Researcher: A proline sits at the start of an alanine-rich helical stretch on our target, an ABM domain-containing protein from Aureimonas, and a nanobody is modelled against that patch.

The target sequence is: MLHLIASLRIKPGTGAKVVAAATPCILATRREEGCLRYEMFIDPMDETNVVFVEEWENRELLGRHIETPHVAAWHAAGKPYILSEKVEVIYPERTELLSS

The starting nanobody is: QVKLEESGGGLVQAGGSLRLSCAASGRIDGNFVYGWFRQTPGKERELVAAISRKGSETHYADSVKGRFTISRDNAKSTVYLQMNSLKPEDTAVYYCAAINTRDWSVYWGPGTQVTVSS

Modelled complex:
């Protein structure tokens, strides 16, 4: 099991367009084998700060996801609005649940 | 680096069919995902369909699902869009896109007009 955090900086005023561009990808990704979590969030204090929080069963299934046509479609539709992106793949040594 | 040229657009009556072709040339050694997008005046380009590098997976906009089929012939470096049961709302300029999923690079063709009359 691994986590992925994709941090995006988007052009000011384009939040609705980014949401529209990403929504088909989000819905399709949630149906993929190995997708345990796939959620997009916008910082309420900074509309240009967008984050995808993901969990995948393993690196192979994440690799298949990256090559899907719905990810490609999201990239093509969203590219005009994206200023930068950082993608982090995190392999936890352990996970501690403090509350639920 | 990648050059895309669309063909097959034109005028067609509602209910009719058209087949669009997109020929890719130049630096294509990256095995792109290909897609078709369309645009009407005053609106953003919208996804129509996309197809994986191997051709084994496809993705369609809800508005065209069941009517349009994307395919590719890797030996000819050509991508196709078969459009059946055309409606006046399908009227748009259709653009071919070559998409690199690893670095957000997108290469566009010049577009081909499709006009569906009632």
């Amino acid at each position: 099991m691994l986590h992925l955090i994709a941090s995006l900086r988007i052009k000011p005023g384009t939040g609705a367009k980014v949401v529209a561009a990403a929504t088909p990808c989000i819905l399709a990704t949630r149906r993929e084998e190995g997708c345990l979590r796939y959620e997009m969030f916008i910082d309420p204090m900074d509309e240009t700060n967008v984050v995808f929080v993901e969990e995948w069963e393993n690196r192979e299934l994440l690799g298949r996801h990256i090559e899907t046509p719905h990810v490609a479609a999201w990239h093509a539709a969203g590219k005009p609005y994206i200023l930068s992106e950082k993608v982090e793949v995190i392999y936890p040594e352990r996970t501690e649940l403090l509350s639920s | 680096q990648v050059k895309l040229e669309e063909s097959g657009g034109g005028l067609v009556q509602a209910g009719g069919s058209l087949r669009l072709s997109c020929a890719a040339s130049g630096r294509i050694d990256g095995n792109f995902v290909y897609g078709w997008f369309r645009q009407t005046p005053g609106k953003e380009r919208e996804l129509v369909a996309a197809i994986s590098r191997k051709g084994s997976e496809t993705h369609y906009a809800d508005s065209v699902k069941g009517r349009f089929t994307i395919s590719r012939d890797n030996a000819k470096s050509t991508v196709y869009l078969q459009m059946n049961s055309l409606k006046p709302e399908d009227t748009a300029v259709y653009y071919c896109a070559a998409i690199n999923t690893r670095d957000w690079s997108v290469y566009w063709g010049p577009g081909t007009q499709v006009t569906v009359s009632s």

What kind of evidence do we have?

Modeller: Every structure and outcome here comes from computation, with nothing measured in an assay. Numbering is sequential along each chain, with no antibody scheme. Each step is compared with the incumbent, the best design so far.

Researcher: Take E57M/I99W/W104Y. The binder's CDR2 Glu57 rests on the target's Pro69. In CDR3, Ile99 covers the target's Ala72 and Ala76, while Trp104 lies against Trp74, His75, Gly78 and Ile82 and hydrogen-bonds to Glu85 and the Lys79 backbone. With only these differences, would predicted binding stay the same?

Modeller: No, it would fall sharply, leaving no reliable pose. Tryptophan may be too large over the alanines, but the three substitutions cannot be separated.

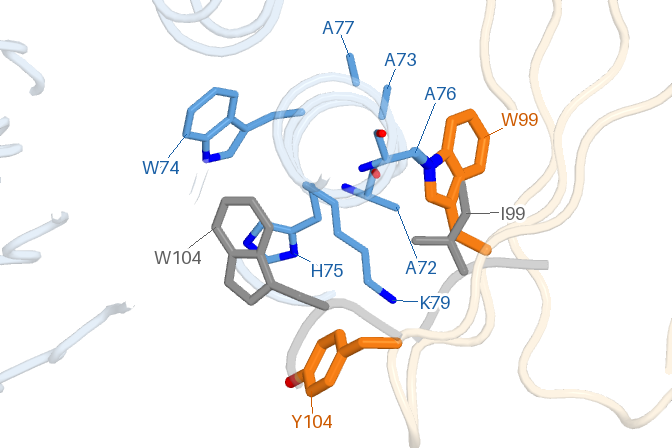
W104Y and I99W near the target's Ala72, His75, Ala76 and Lys79, with old side chains gray, new ones orange and target residues blue. Dashes in these pictures mark polar contacts in a single prediction; the description keeps to bonds found in a majority of the models.

Researcher: In T58S/T101N/S105A, the binder's Thr58 grazes the target's Pro69, Thr101 rests on Ala72, and Ser105 brushes Lys79. Is predicted binding lower or higher?

Modeller: Neither, essentially. Asn101 keeps the Ala72 contact and hydrogen-bonds to the target's backbone at Ile66 and Thr68, while the other two stay marginal. The new bonds may merely replace bonds to water.

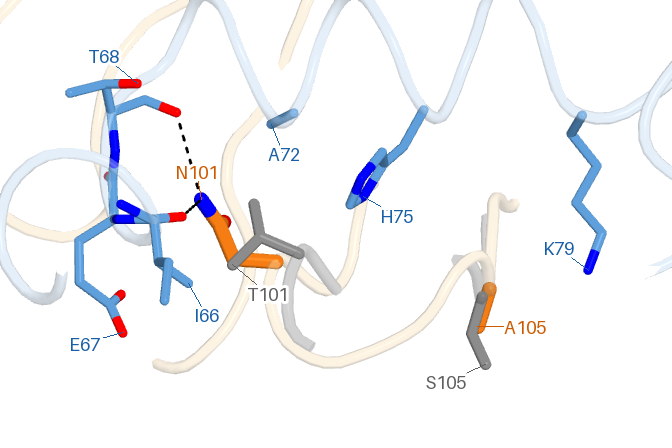
T101N and S105A near the target's Ile66, Thr68, Ala72 and Lys79.

Researcher: Imagine E57K alone, reversing the charge that lies on the target's Pro69. How would predicted affinity compare?

Modeller: It would be roughly unchanged. Lysine rests on the proline too, suggesting that this contact uses the side chain's carbons more than its charge.

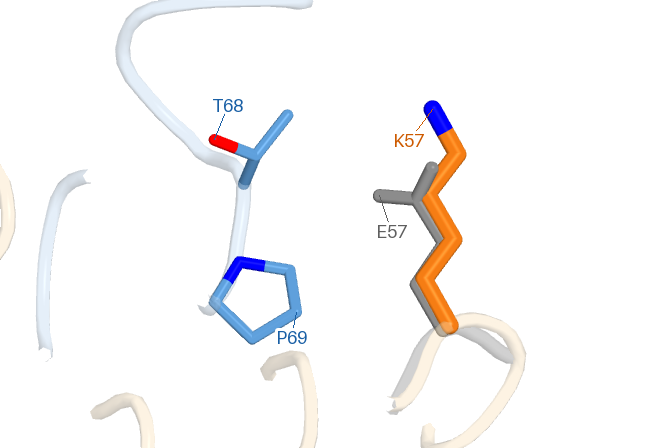
E57K beside the target's Thr68 and Pro69.

Researcher: H59W/W104L/S105Y replaces CDR2 His59, which touches the target's Pro24, Pro69 and His70, along with the binder's broadly engaged Trp104 and marginal Ser105. Is it predicted to disrupt association?

Modeller: Yes, severely, and no dependable pose remains. Added bulk or lost tryptophan contacts could be responsible.

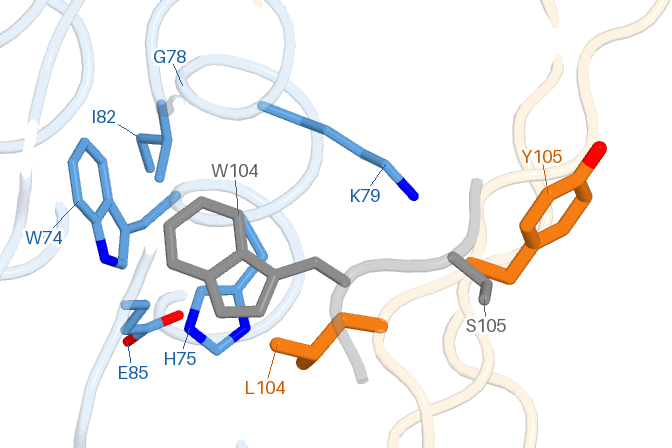
W104L and S105Y near the target's Trp74, His75, Lys79 and Glu85.

Researcher: The binder's Ile51, in CDR2, only skims the target's Pro69. If I51N were the sole difference, would predicted binding hold?

Modeller: No, it would decrease. Asn51 still skims the proline, but the binder's Val33 loses Pro69 and its Phe37 loses Ala77, despite new contacts with the target's Glu67 and Val71. This position usually faces the nanobody core, so a polar residue may unsettle the loop.

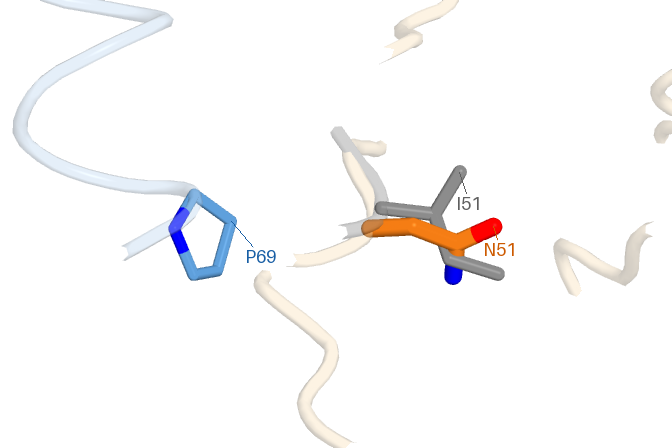
I51N near the target's Pro69.

Researcher: R53G/W104D/S105A changes the binder's Arg53, salt-bridged to the target's Glu67, together with Trp104 and Ser105 near the target's Lys79. Does predicted binding go down or up?

Modeller: It stays about level. Gly53 makes no steady contact, but Asp104 hydrogen-bonds to the target's His75 and keeps the backbone bond to Lys79. The binder's Phe37 shifts from Ala76 and Ala77 to Ala73. Apparently neither the large ring nor that salt bridge is indispensable in this combination.

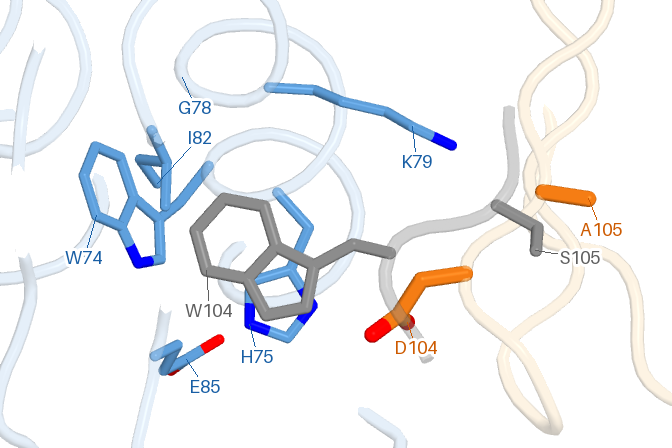
W104D and S105A near the target's His75, Lys79 and Glu85.

Researcher: Picture E57Y/R102Y/S105E. The binder's Glu57 sits on the target's Pro69, while Arg102 and Ser105 just reach Glu67 and Lys79, respectively. How does predicted affinity compare?

Modeller: It is lower. Tyr57 keeps the proline, Tyr102 meets the target's Ile66, and Glu105 stays marginal. However, the binder's Glu44 loses its salt bridge to Lys17, Val33 loses Pro69, and Phe37 loses Ala77. The new packing may come at the cost of overall fit.

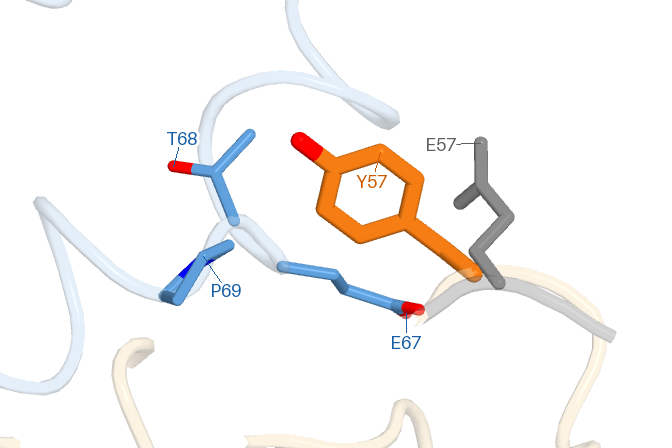
E57Y near the target's Glu67, Thr68 and Pro69, with the old binder laid onto the new pose.

Researcher: Does I99Y alone, replacing the isoleucine over the target's Ala72 and Ala76, disrupt the modelled association?

Modeller: Yes, drastically, with no credible pose left. Alanines let a partner approach the helix closely, so an aromatic ring probably has no room. That could also explain the result of the step containing I99W.

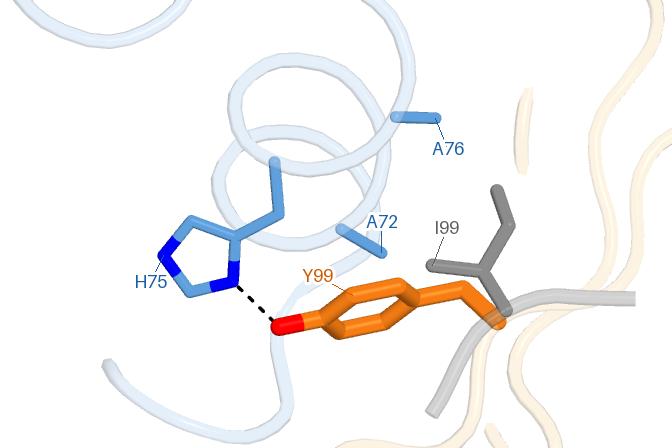
I99Y beside the target's Ala72, His75 and Ala76.

Researcher: I99V/N100H/S105I changes that same isoleucine, plus the binder's Asn100 and Ser105, which brush the target's His75 and Lys79. Would predicted binding remain the same?

Modeller: Yes, approximately. Val99 keeps Ala72 but loses Ala76, His100 makes no steady contact, and Ile105 remains peripheral. Position 99 seems to accept shrinking more readily than growth.

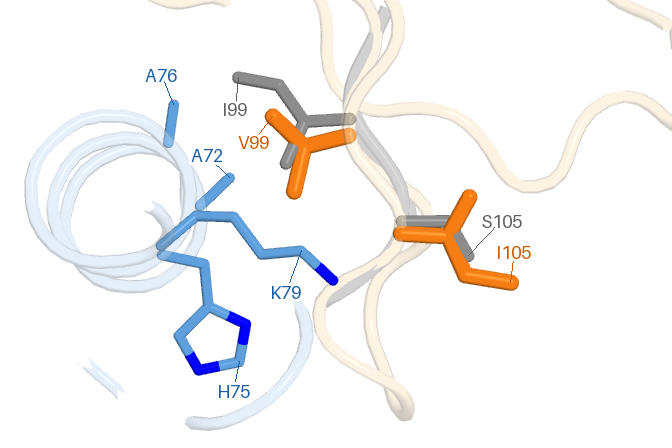
I99V and S105I near the target's Ala72, His75, Ala76 and Lys79.

Researcher: CDR3 Val106 rests on the target's Ala76. Is predicted binding lower or higher after V106I?

Modeller: It is much the same. Isoleucine also reaches the target's Lys79, while the binder's Phe37 loses Ala77 and Trp104 loses Gly78. Gains and losses plausibly cancel.

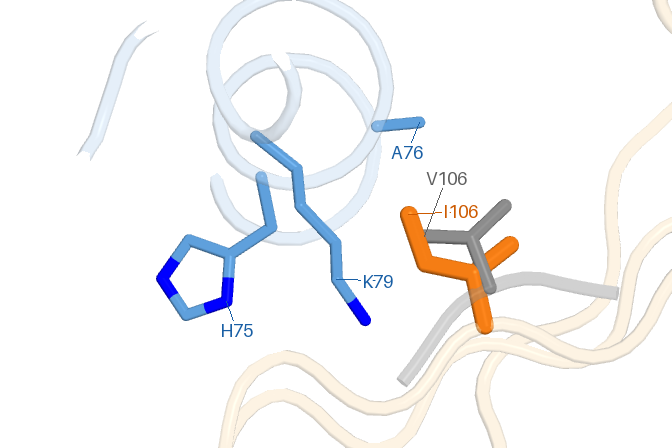
V106I beside the target's His75, Ala76 and Lys79.

Researcher: Suppose we have T58E/W104Y/V106W, changing the binder's Thr58 at the edge of the target's Pro69, Trp104 against His75 and its neighbours, and Val106 on Ala76. What of predicted affinity?

Modeller: It is far lower, without a trustworthy pose. Trp106 may crowd the helix, although Tyr104 appears in both this and an earlier large loss, and neither is tested alone.

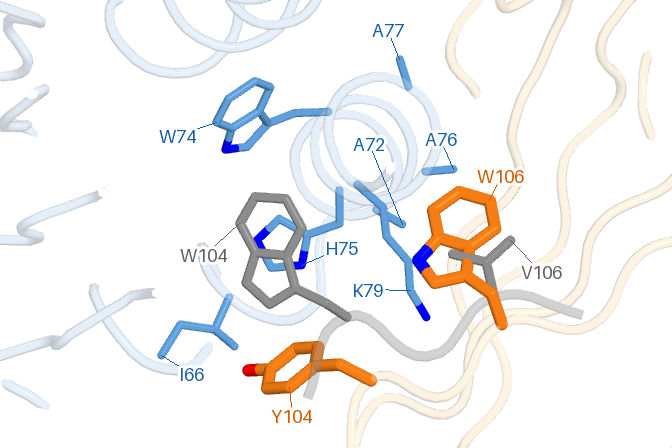
W104Y and V106W near the target's His75, Ala76 and Lys79, with the variant laid onto the earlier design's pose.

Researcher: The binder's Tyr34, in CDR1, has no steady target contact. Is Y34M predicted to disrupt association?

Modeller: No, it promotes it, and this design becomes the incumbent. Met34 makes no steady contact either, so the interface offers no explanation. Methionine is common at this inward-facing nanobody position and may support the loops better.

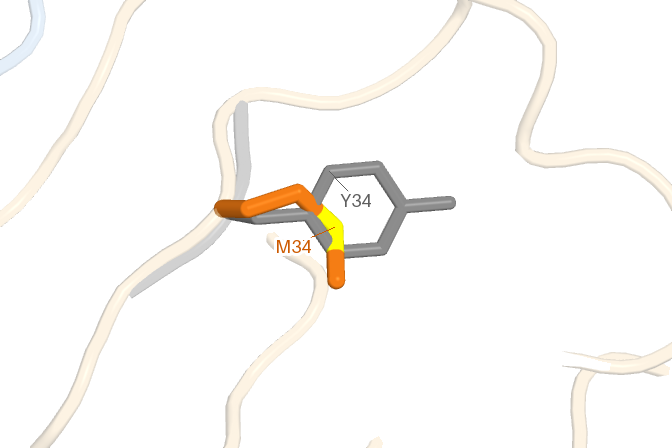
Y34M, with no target residue close enough to be drawn.

Researcher: CDR2 Lys54 also lacks a steady contact. With only K54R added, would predicted binding stay put?

Modeller: Yes. Arginine keeps the charge and likewise stays clear of the target.

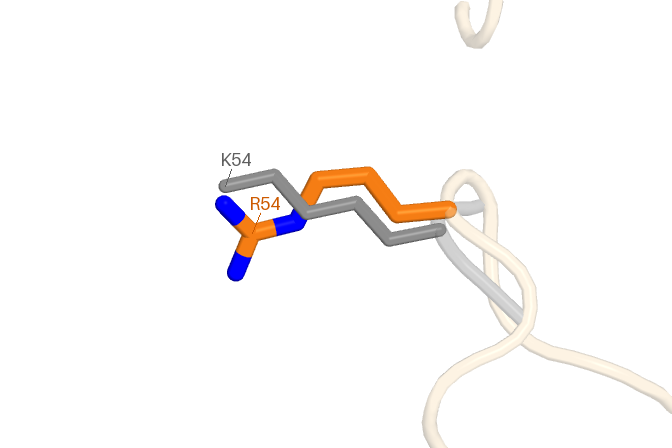
K54R, with no target residue near enough to show.

Researcher: In S52D/N100Y/R102K, the binder's Ser52 grazes the target's Pro69, while Asn100 and Arg102 have no steady partner in the incumbent. Is predicted binding weaker or stronger?

Modeller: Neither, to any clear degree. Asp52 only skirts the target's Glu67 and Pro69, and the other two stay unengaged, which probably explains it. The binder's Trp108 picks up Ala76 without evident benefit.

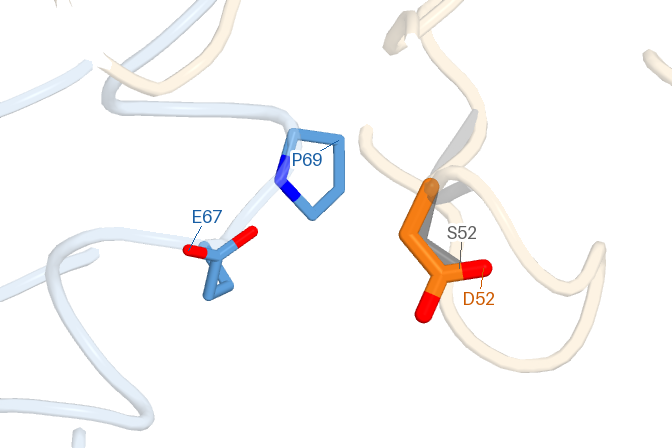
S52D near the target's Glu67 and Pro69.

Researcher: Consider R53L/K54R/G55N in CDR2. Arg53 forms a salt bridge with the target's Glu67, while Lys54 and Gly55 make no steady contact. How would predicted affinity compare?

Modeller: It would be higher, making this the incumbent. Arg54 takes over the salt bridge and lies against Glu67, while Leu53 and Asn55 stay unengaged. The binder's Trp104 trades the target's Trp74 and Gly78 for Ile66 and Val71. Since K54R alone is neutral, its neighbours may reshape the loop to bring the arginine within reach.

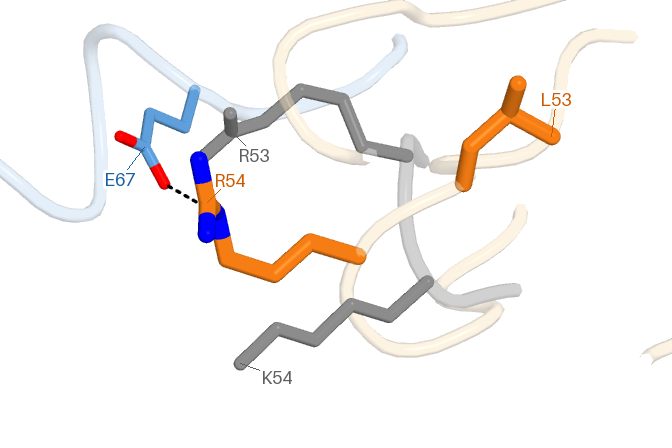
K54R and R53L near the target's Glu67.

Researcher: The binder's His59 now rests on the target's Pro69 and His70. Does H59V disrupt the predicted association?

Modeller: No, it is essentially unaffected, so the incumbent stands. Valine touches both residues, suggesting that a compact nonpolar group is enough here.

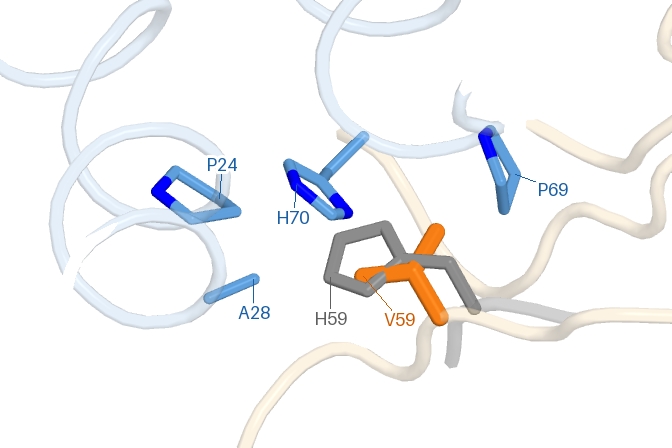
H59V near the target's Pro24, Pro69 and His70.

Researcher: Which design is best overall?

Modeller: The one carrying Y34M/R53L/K54R/G55N, which is predicted to bind far better than the start, with a confidently modelled interface.

Its sequence is: QVKLEESGGGLVQAGGSLRLSCAASGRIDGNFVMGWFRQTPGKERELVAAISLRNSETHYADSVKGRFTISRDNAKSTVYLQMNSLKPEDTAVYYCAAINTRDWSVYWGPGTQVTVSS

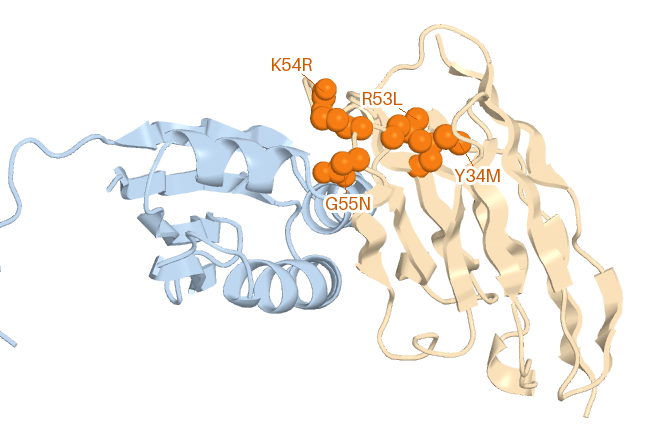
The final complex, with the target pale blue, the binder pale orange and side chains that differ from the start as orange spheres.

Researcher: So what does this target want from a binder?

Modeller: The predictions favor a close, largely nonpolar fit over its Pro69, Ala72, Ala73 and Ala76, supplied by the binder's Val33, Phe37, Leu47, Ile99 and Val106. Positions 99 and 106 suit compact aliphatic side chains, and every design with an aromatic at either fares far worse. Position 57 accepts either charge, and 59 takes histidine or valine.

At the edges, the favored design pairs its Arg54 and Arg102 with the target's Glu67, and its Glu44 with Lys17 and Tyr81. Binder position 104 hydrogen-bonds to the target's His75 and Lys79 backbone, using tryptophan or, in one combination, aspartate. Behind the interface, the predictions favor Met34 and Ile51. Avoid bulky rings over the alanines, a polar residue at 51, and assuming that an extra contact means a better design.